Target, a TetR family transcriptional regulator from Pseudomonadota: MQRVALQDKRENLQQALLRVIARDGIEQATVRNIAAEANINPAAISYAFAGKDELMMSLHLALQADVHDVITQAVKACSTIEEAIAKMAKAYFEHTVRDPDRQRAHMELTLSALARVESREIAKMQYEGYIKQLVDAVSQLDDGCISKADITAIARLGLAIMDGVIIQYLSTHNLSACKKTLNLGIALLVNHCKLLKEQ

Starting antibody Fv, each chain numbered sequentially: VH: QVQLVQSGAEVKKPGASVKVSCKASGYNFGWFIINWVRQAPGQGLEWMGQIIPGERDSDYAQKVQGRVTMTADTSTSTAYMDLRSLRSDDTAVYYCARPGALVDGVFEDVWGQGTTVTVSS VL: DIVMTQTPLSLSVTPGQPASISCKSSQSVSNGKYMVYLGWYLQKPGQPPQLLIYEASNRVSGVPDRFSGSGSGTDFTLKISRVEAEDVGIYYCMQDLRFSSTFGQGTKVEIK

Predicted structure:
């Protein structure tokens, strides 16, 4: 029963950390503010996590898992690469629009990880993981017409477009303009896939 | 190994101040809180306050509020307790402690050896 | 400002016999179903205190299984199933629910 109780404490603290970042920004994610948000003594945080970096990493990994799930669900019934590109991009954008503060918190965690030598690997693994998922999804739908190198380039470009559209949405709140940019990005990726199939 | 090593005994006159140091080793000093606890001769334990060393953020017991300051220097892994306007009933052994925590698979607390402060005219 | 009250304040125990110490808090020191902010400490003669039990019932690493803690809310008990000579000292309960902590008065345990 101690294992179940520890896991519940870790999840409660992850959610408290997320609420602090989503409401007040990562600069306010102090041990005091996290403990206050969870309504516990700061010592209880040390019981569940060996350091602040571990707590931050655990939340960051949980948020990455949510993105992986969004992508997995989006491609489930797709039969073409072109359909998959469109559905993955739209699902991720909708995931952002549904909860912009959560998505901003996720981006703050990525940038925070880059700022420290100890945690840069987490941000590298995040992007390598997304690229692997995208490459796997596209490769399953390709009949060998596109090289793995070209599929990887498409995945990298798609991810770059999504990062750009997301930060513009979080900054401007202009849903219509961001949707137009997203649809243009999808069209460019789809046209490139068609060109590569023609050799 | 995890250790808390405190500064040596002090003899003070009423109205003076004392600053007790507590040097930590063997663990992530900034992450874990430090409690300060005192024990007057023949008496029980009295919690004085706590500090979050990495944030230099402290909480004090009401009885000593206004007379105590708890600080930390993360570059030297050292916590400090400064008690001002000393009275004879401040005569006690002063302890720093890291509360129970799981470190490298071992759950245990760590206490300093204690610092005797004697306040006498 | 949570007051912790221990009873009894003193125990004299024949070696091998059980001992039981009660600790009562003026407010609940539980927060949710898994979070109990109650610890038991032993201070042996001439030594700093050391934690025996955390979260009311969990033994610290290396603490013998003759020590057991129980209770919830405001009422807590430390039991020693068979007191040994090394168990002599003063036992304290402590709450650390939020940003302040409070010790009980202590229970002195002696061998008779």
């Amino acid at each position: 029963m101690q294992r179940v109780a520890l896991q519940d404490k870790r999840e409660n603290l992850q959610q408290a950390l997320l609420r602090v970042i989503a409401r007040d920004g990562i600069e306010q994610a102090t041990v005091r503010n996290i403990a206050a948000e969870a309504n516990i003594n700061p010592a209880a945080i040390s019981y569940a996590f060996a350091g602040k970096d571990e707590l931050m990493m655990s939340l960051h990994l949980a948020l990455q898992a949510d993105v992986h799930d969004v992508i997995t669900q989006a491609v489930k019934a797709c039969s073409t690469i072109e359909e998959a590109i469109a559905k993955m991009a739209k699902a991720y954008f909708e995931h952002t629009v549904r909860d912009p503060d959560r998505q901003r918190a996720h981006m703050e965690l990525t940038l925070s990880a880059l700022a420290r030598v100890e945690s840069r690997e987490i941000a590298k693994m995040q992007y390598e993981g997304y690229i692997k998922q995208l490459v796997d999804a596209v490769s399953q739908l390709d009949d060998g017409c596109i090289s793995k190198a070209d599929i990887t380039a498409i995945a990298r470009l798609g991810l770059a477009i999504m990062d750009g559209v997301i930060i513009q949405y979080l900054s401007t709140h202009n849903l219509s303009a961001c949707k137009k940019t997203l649809n243009l990005g999808i069209a460019l990726l789809v046209n490139h896939c068609k060109l590569l199939k023609e050799q | 190994q995890v250790q808390l090593v405190q500064s040596g005994a002090e003899v003070k006159k009423p109205g003076a101040s004392v600053k007790v140091s507590c040097k930590a080793s063997g663990y992530n000093f900034g992450w874990f809180i430090i409690n300060w606890v005192r024990q007057a001769p023949g008496q029980g334990l009295e919690w004085m306050g706590q500090i979050i060393p990495g944030e230099r953020d402290s909480d004090y017991a009401q009885k000593v509020q206004g007379r105590v300051t708890m600080t930390a220097d993360t570059s030297t892994s050292t916590a400090y307790m400064d008690l001002r306007s000393l009275r004879s009933d401040d005569t006690a052994v002063y302890y720093c402690a890291r509360p129970g925590a799981l470190v490298d698979g071992v759950f245990e607390d760590v206490w300093g050896q204690g610092t005797t402060v004697t306040v006498s005219s | 400002d949570i007051v912790m009250t221990q009873t009894p304040l003193s125990l004299s125990v024949t070696p091998g016999q059980p001992a039981s110490i009660s600790c009562k808090s003026s407010q609940s020191v539980s927060n949710g179903k898994y979070m109990v902010y109650l610890g038991w400490y032993l201070q042996k003669p001439g030594q700093p205190p050391q934690l025996l039990i955390y979260e009311a019932s969990n033994r610290v690493s290396g603490v013998p299984d003759r020590f057991s803690g129980s209770g919830s809310g405001t009422d807590f008990t430390l039991k020693i199933s068979r007191v040994e000579a090394e168990d002599v000292g003063i036992y304290y309960c402590m709450q650390d629910l939020r940003f302040s902590s409070t010790f009980g008065q202590g229970t002195k345990v002696e061998i008779k």

Nothing here is measured: all structures and effects on binding are a model's predictions.

## Trial 1

Is heavy-chain A101S good or bad for binding? Good, the model predicts, and this variant becomes the incumbent.

In CDR-H3, alanine only grazes target S46. Serine hydrogen-bonds to the backbone of target S46 and Y47 and rests against Y47, while neighbouring heavy-chain L102 gains contacts with target L6 and Y47. A small hydroxyl probably suits this exposed helical backbone.

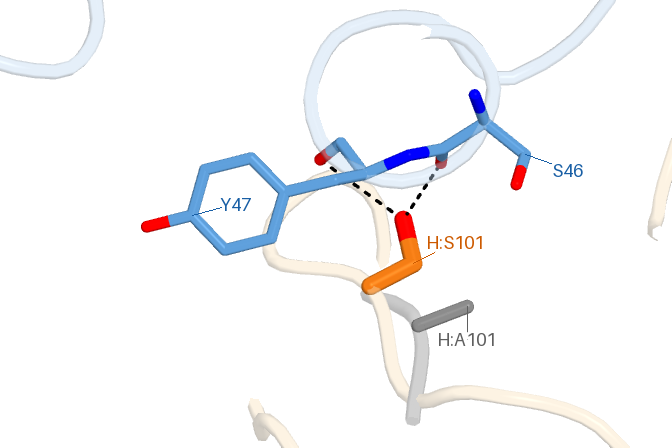
Heavy-chain A101S beside target S46 and Y47, with the old side chain gray, the new one orange and the target blue. Dashes in these pictures mark polar contacts in a single prediction; a bond that most other predictions lack is treated as absent in the text.

## Trial 2

Does the heavy-chain W31S variant retain, exceed or fall short of the incumbent's binding? It is predicted to fall short.

This CDR-H1 tryptophan spreads across target V31, I45, S46 and F49 through K52, and hydrogen-bonds to the F49 backbone. Serine merely skims target A50 through D53. A new salt bridge between heavy-chain E55 and target K52 apparently cannot make up for the missing ring.

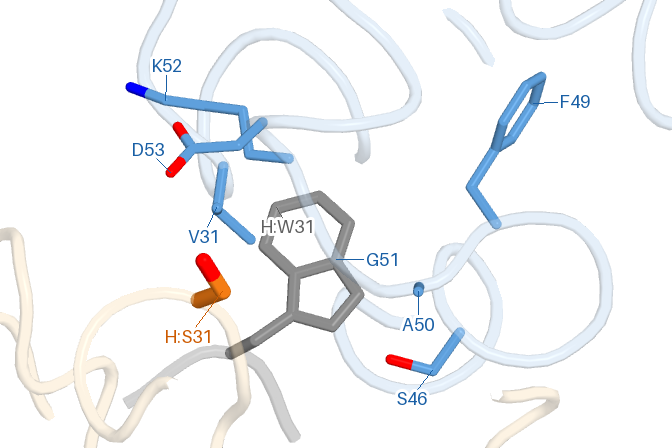
Heavy-chain W31S with target V31, S46 and F49 through D53.

## Trial 3

Does light-chain R98H weaken binding? No, predicted binding looks unaffected, and the incumbent stays.

At this CDR-L3 position, both residues touch and hydrogen-bond to target N39, and both bond to target N41 through their own backbone. The unchanged contacts fit the unchanged result.

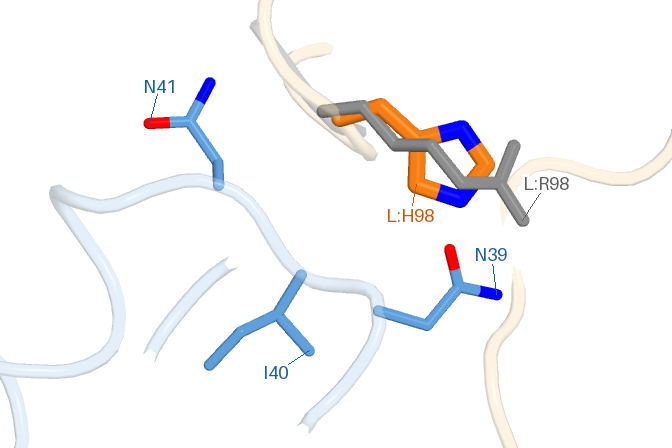
Light-chain R98H with target N39, I40 and N41.

## Trial 4

After light-chain F99E, does the binder attach better than before? Yes, it is predicted to attach better, and the mutation joins heavy-chain A101S in the incumbent.

The CDR-L3 phenylalanine lies against target R32, A35, A36 and P42, whereas glutamate only brushes target R32 and N41. Reduced packing does not explain a gain. A negative charge near R32 may help, although no salt bridge from the glutamate appears.

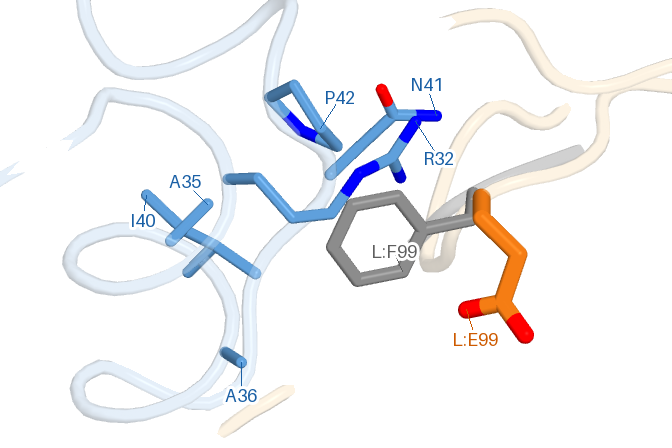
Light-chain F99E with target R32, A35, A36, N41 and P42.

## Trial 5

Is heavy-chain S101Y likely to strengthen binding? No, it is expected to weaken it greatly.

Tyrosine leans on target S46 but gives up serine's hydrogen bond to that residue's backbone, and heavy-chain L102 stops packing against target Y47. Taken with the alanine result, this suggests that the position needs a hydroxyl held close to the main chain.

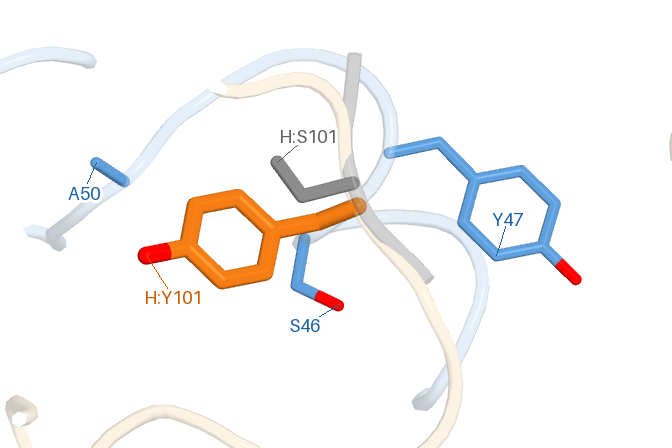
Heavy-chain S101Y with target S46, Y47 and A50.

## Trial 6

If heavy-chain L102V went into the binder, would the complex be more or less stable? Less stable, by the model's estimate.

Both CDR-H3 residues touch target L6 and Y47 and make a backbone-to-backbone hydrogen bond with Y47, so the local contacts do not explain the drop. Elsewhere, light-chain Y34 loses its backbone bond to target K9, though that need not be the cause.

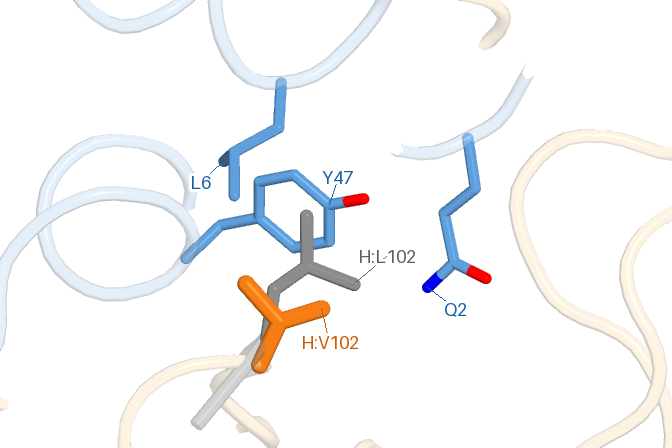
Heavy-chain L102V with target Q2, L6 and Y47.

## Trial 7

Is light-chain Y54F good or bad for binding? Neither, as modelled, so the incumbent stands.

Removing this framework tyrosine's hydroxyl removes a hydrogen bond to target Q2, and phenylalanine finds no lasting contact. The bond from light-chain Y34 to target K9 also goes. Neither bond seems to contribute much.

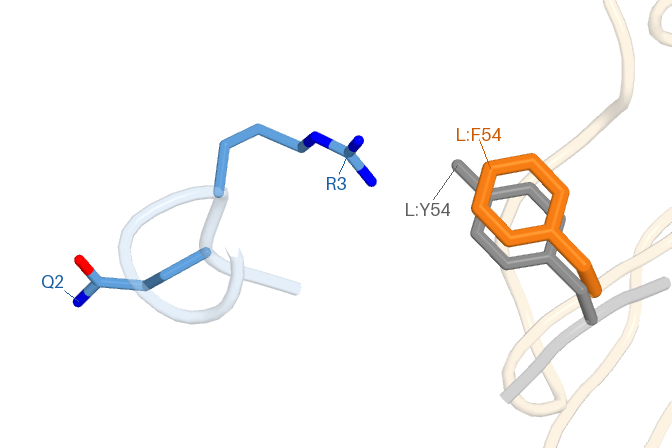
Light-chain Y54F with target Q2 and R3.

## Trial 8

Does the heavy-chain F32I variant retain, exceed or fall short of the incumbent's binding? Its computed binding falls far short.

Either CDR-H1 side chain contacts target S46. With isoleucine, however, heavy-chain W31 loses its own contact with S46, and light-chain L97 loses a backbone bond to target N41. The flat ring may support the surrounding loop better than a branched side chain, but the contacts hardly account for so large a loss.

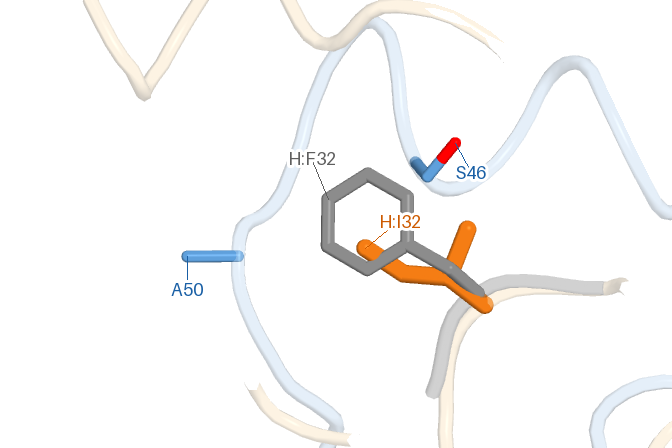
Heavy-chain F32I with target S46 and A50.

## Trial 9

Does heavy-chain W31G weaken binding? Yes, and the predicted loss is large.

Glycine replaces tryptophan's broad packing and hydrogen bond with faint contact at target G51 and K52. CDR-H3 contacts also change: heavy-chain S101 loses its bond to target S46, and the backbone bond of heavy-chain L102 moves from target Y47 to S46. Since serine at position 31 also disturbs CDR-H3 contacts, tryptophan probably both grips the target and helps seat that loop.

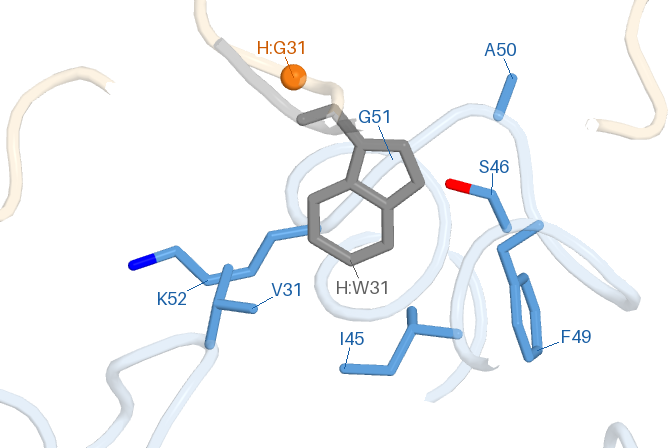
Heavy-chain W31G with target V31, I45, S46 and F49 through K52.

## Trial 10

With light-chain E99 now in place, does light-chain R98H make the binder attach better? No, it is predicted to attach about as before, and arginine stays.

This time histidine drops the hydrogen bond to target N39 while keeping the backbone bond to target N41. The main chain may matter more here than the side chain.

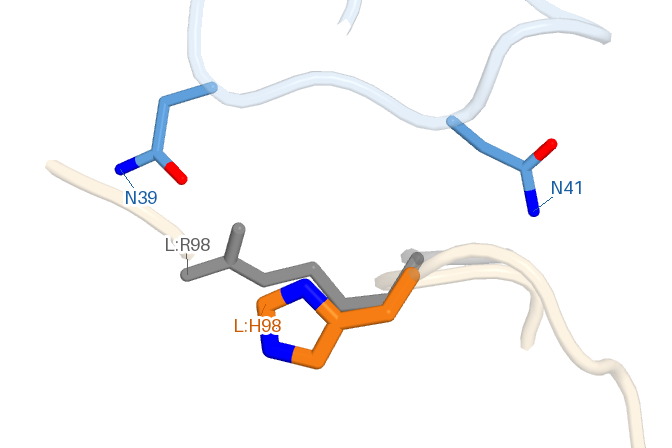
Light-chain R98H with target N39 and N41.

## Trial 11

Is heavy-chain D57E likely to strengthen binding? No, the model expects it to weaken binding.

Both acids form a salt bridge from CDR-H2 to target R32, and glutamate even adds packing against it, so the contacts leave the loss unexplained. One possibility is that the longer, more flexible side chain costs more to hold in place.

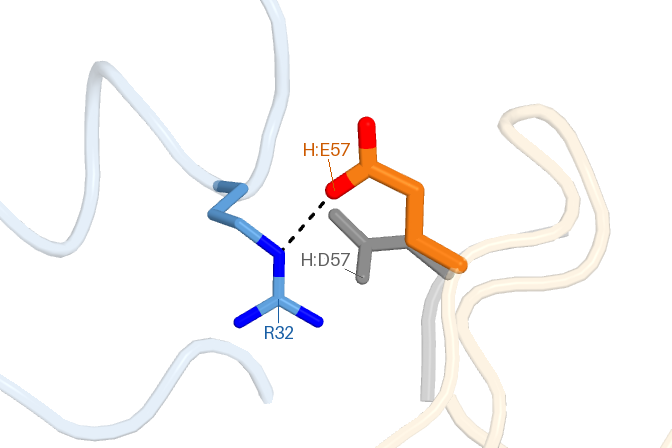
Heavy-chain D57E with target R32.

## Trial 12

If heavy-chain P99A went into the binder, would the complex be more or less stable? It is computed to be less stable.

Proline makes only light contact with target A43 and S46. Alanine settles against A43, and heavy-chain G100 gains a backbone bond to target S46, although heavy-chain W31 loses contact with that residue. Proline's value may lie in stiffening CDR-H3, since its ring restricts the backbone.

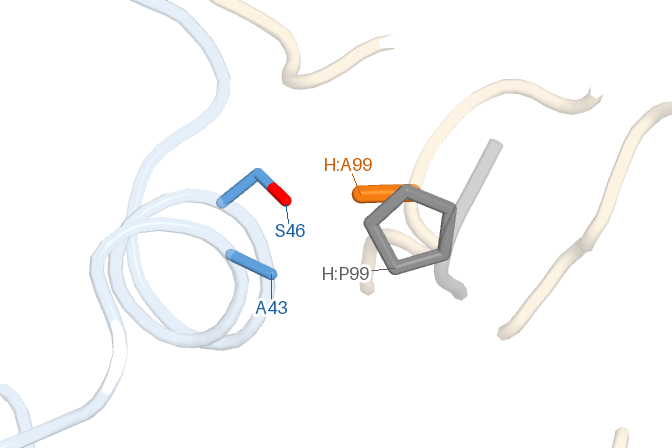
Heavy-chain P99A with target A43 and S46.

## Trial 13

Is heavy-chain I33V good or bad for binding? Good, according to the prediction, and the mutation enters the incumbent.

Valine keeps isoleucine's CDR-H1 contacts with target P42 and A43 using one carbon fewer. Heavy-chain L102 trades packing against target Y47 for target K9, while light-chain Y34 and L97 lose backbone bonds to the target. The smaller residue may fit the helix more comfortably, but the contacts give no clear reason.

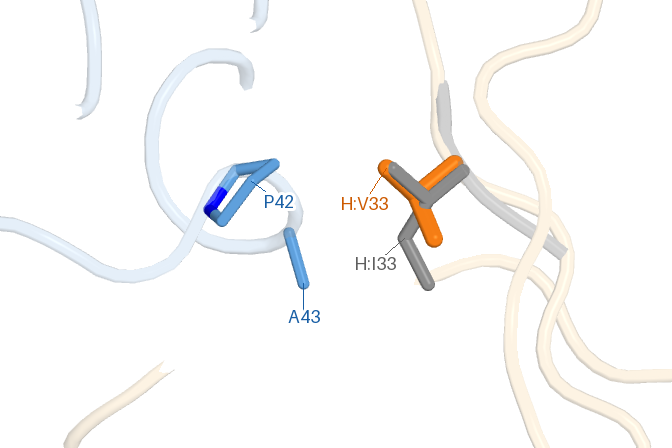
Heavy-chain I33V with target P42 and A43.

## Trial 14

Does the light-chain Y37R variant retain, exceed or fall short of the incumbent's binding? It is predicted to retain it, and the mutation is not carried forward.

The CDR-L1 tyrosine scarcely reaches target N39 and I40. Arginine lies against target A44 and Y47 and hydrogen-bonds to Y47. The cost of ordering and desolvating a long, charged side chain may cancel these gains.

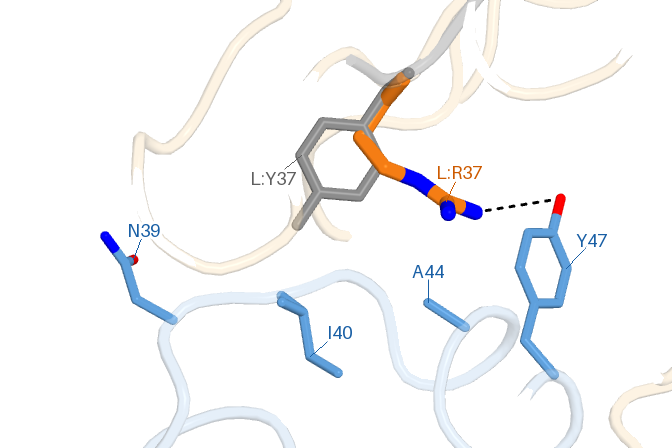
Light-chain Y37R with target N39, I40, A44 and Y47.

## What the predictions favor

The best design carries heavy-chain I33V and A101S with light-chain F99E, and its predicted binding is far better than that of the starting Fv.

Its sequence: VH: QVQLVQSGAEVKKPGASVKVSCKASGYNFGWFVINWVRQAPGQGLEWMGQIIPGERDSDYAQKVQGRVTMTADTSTSTAYMDLRSLRSDDTAVYYCARPGSLVDGVFEDVWGQGTTVTVSS VL: DIVMTQTPLSLSVTPGQPASISCKSSQSVSNGKYMVYLGWYLQKPGQPPQLLIYEASNRVSGVPDRFSGSGSGTDFTLKISRVEAEDVGIYYCMQDLRESSTFGQGTKVEIK

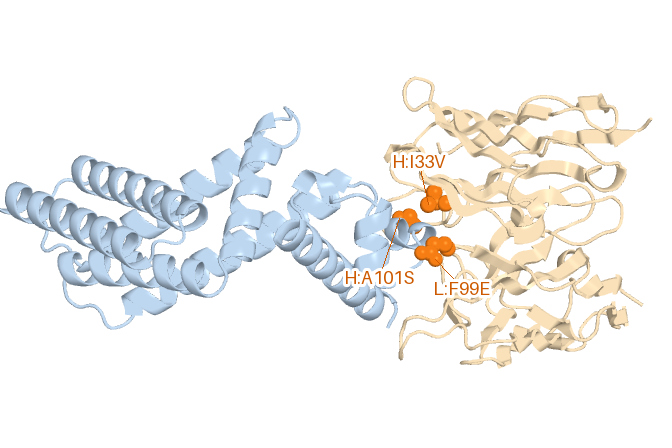
The final complex, with the target pale blue, the binder pale orange and the side chains that differ from the start as orange spheres.

The predictions favor an interface carried mainly by the heavy chain. A large aromatic at heavy-chain 31 covers the target's F49 to K52 stretch. Along the target helix from P42 to A48, the preferred heavy-chain residues are an aromatic F32, a compact hydrophobic V33, a rigid P99, a small hydrogen-bonding S101 and leucine at 102.

Around target R32, the model favors acids: heavy-chain D57 and D59 form salt bridges, and glutamate outperforms phenylalanine at light-chain 99. Light-chain positions 37, 54 and 98 tolerate the substitutions tried, without gaining from them.

In the heavy chain, the predictions argue against shrinking W31, putting a bulky ring at 101 or exchanging P99 for alanine. They also disfavor F32I, L102V and D57E, even though each keeps its direct contacts with the target.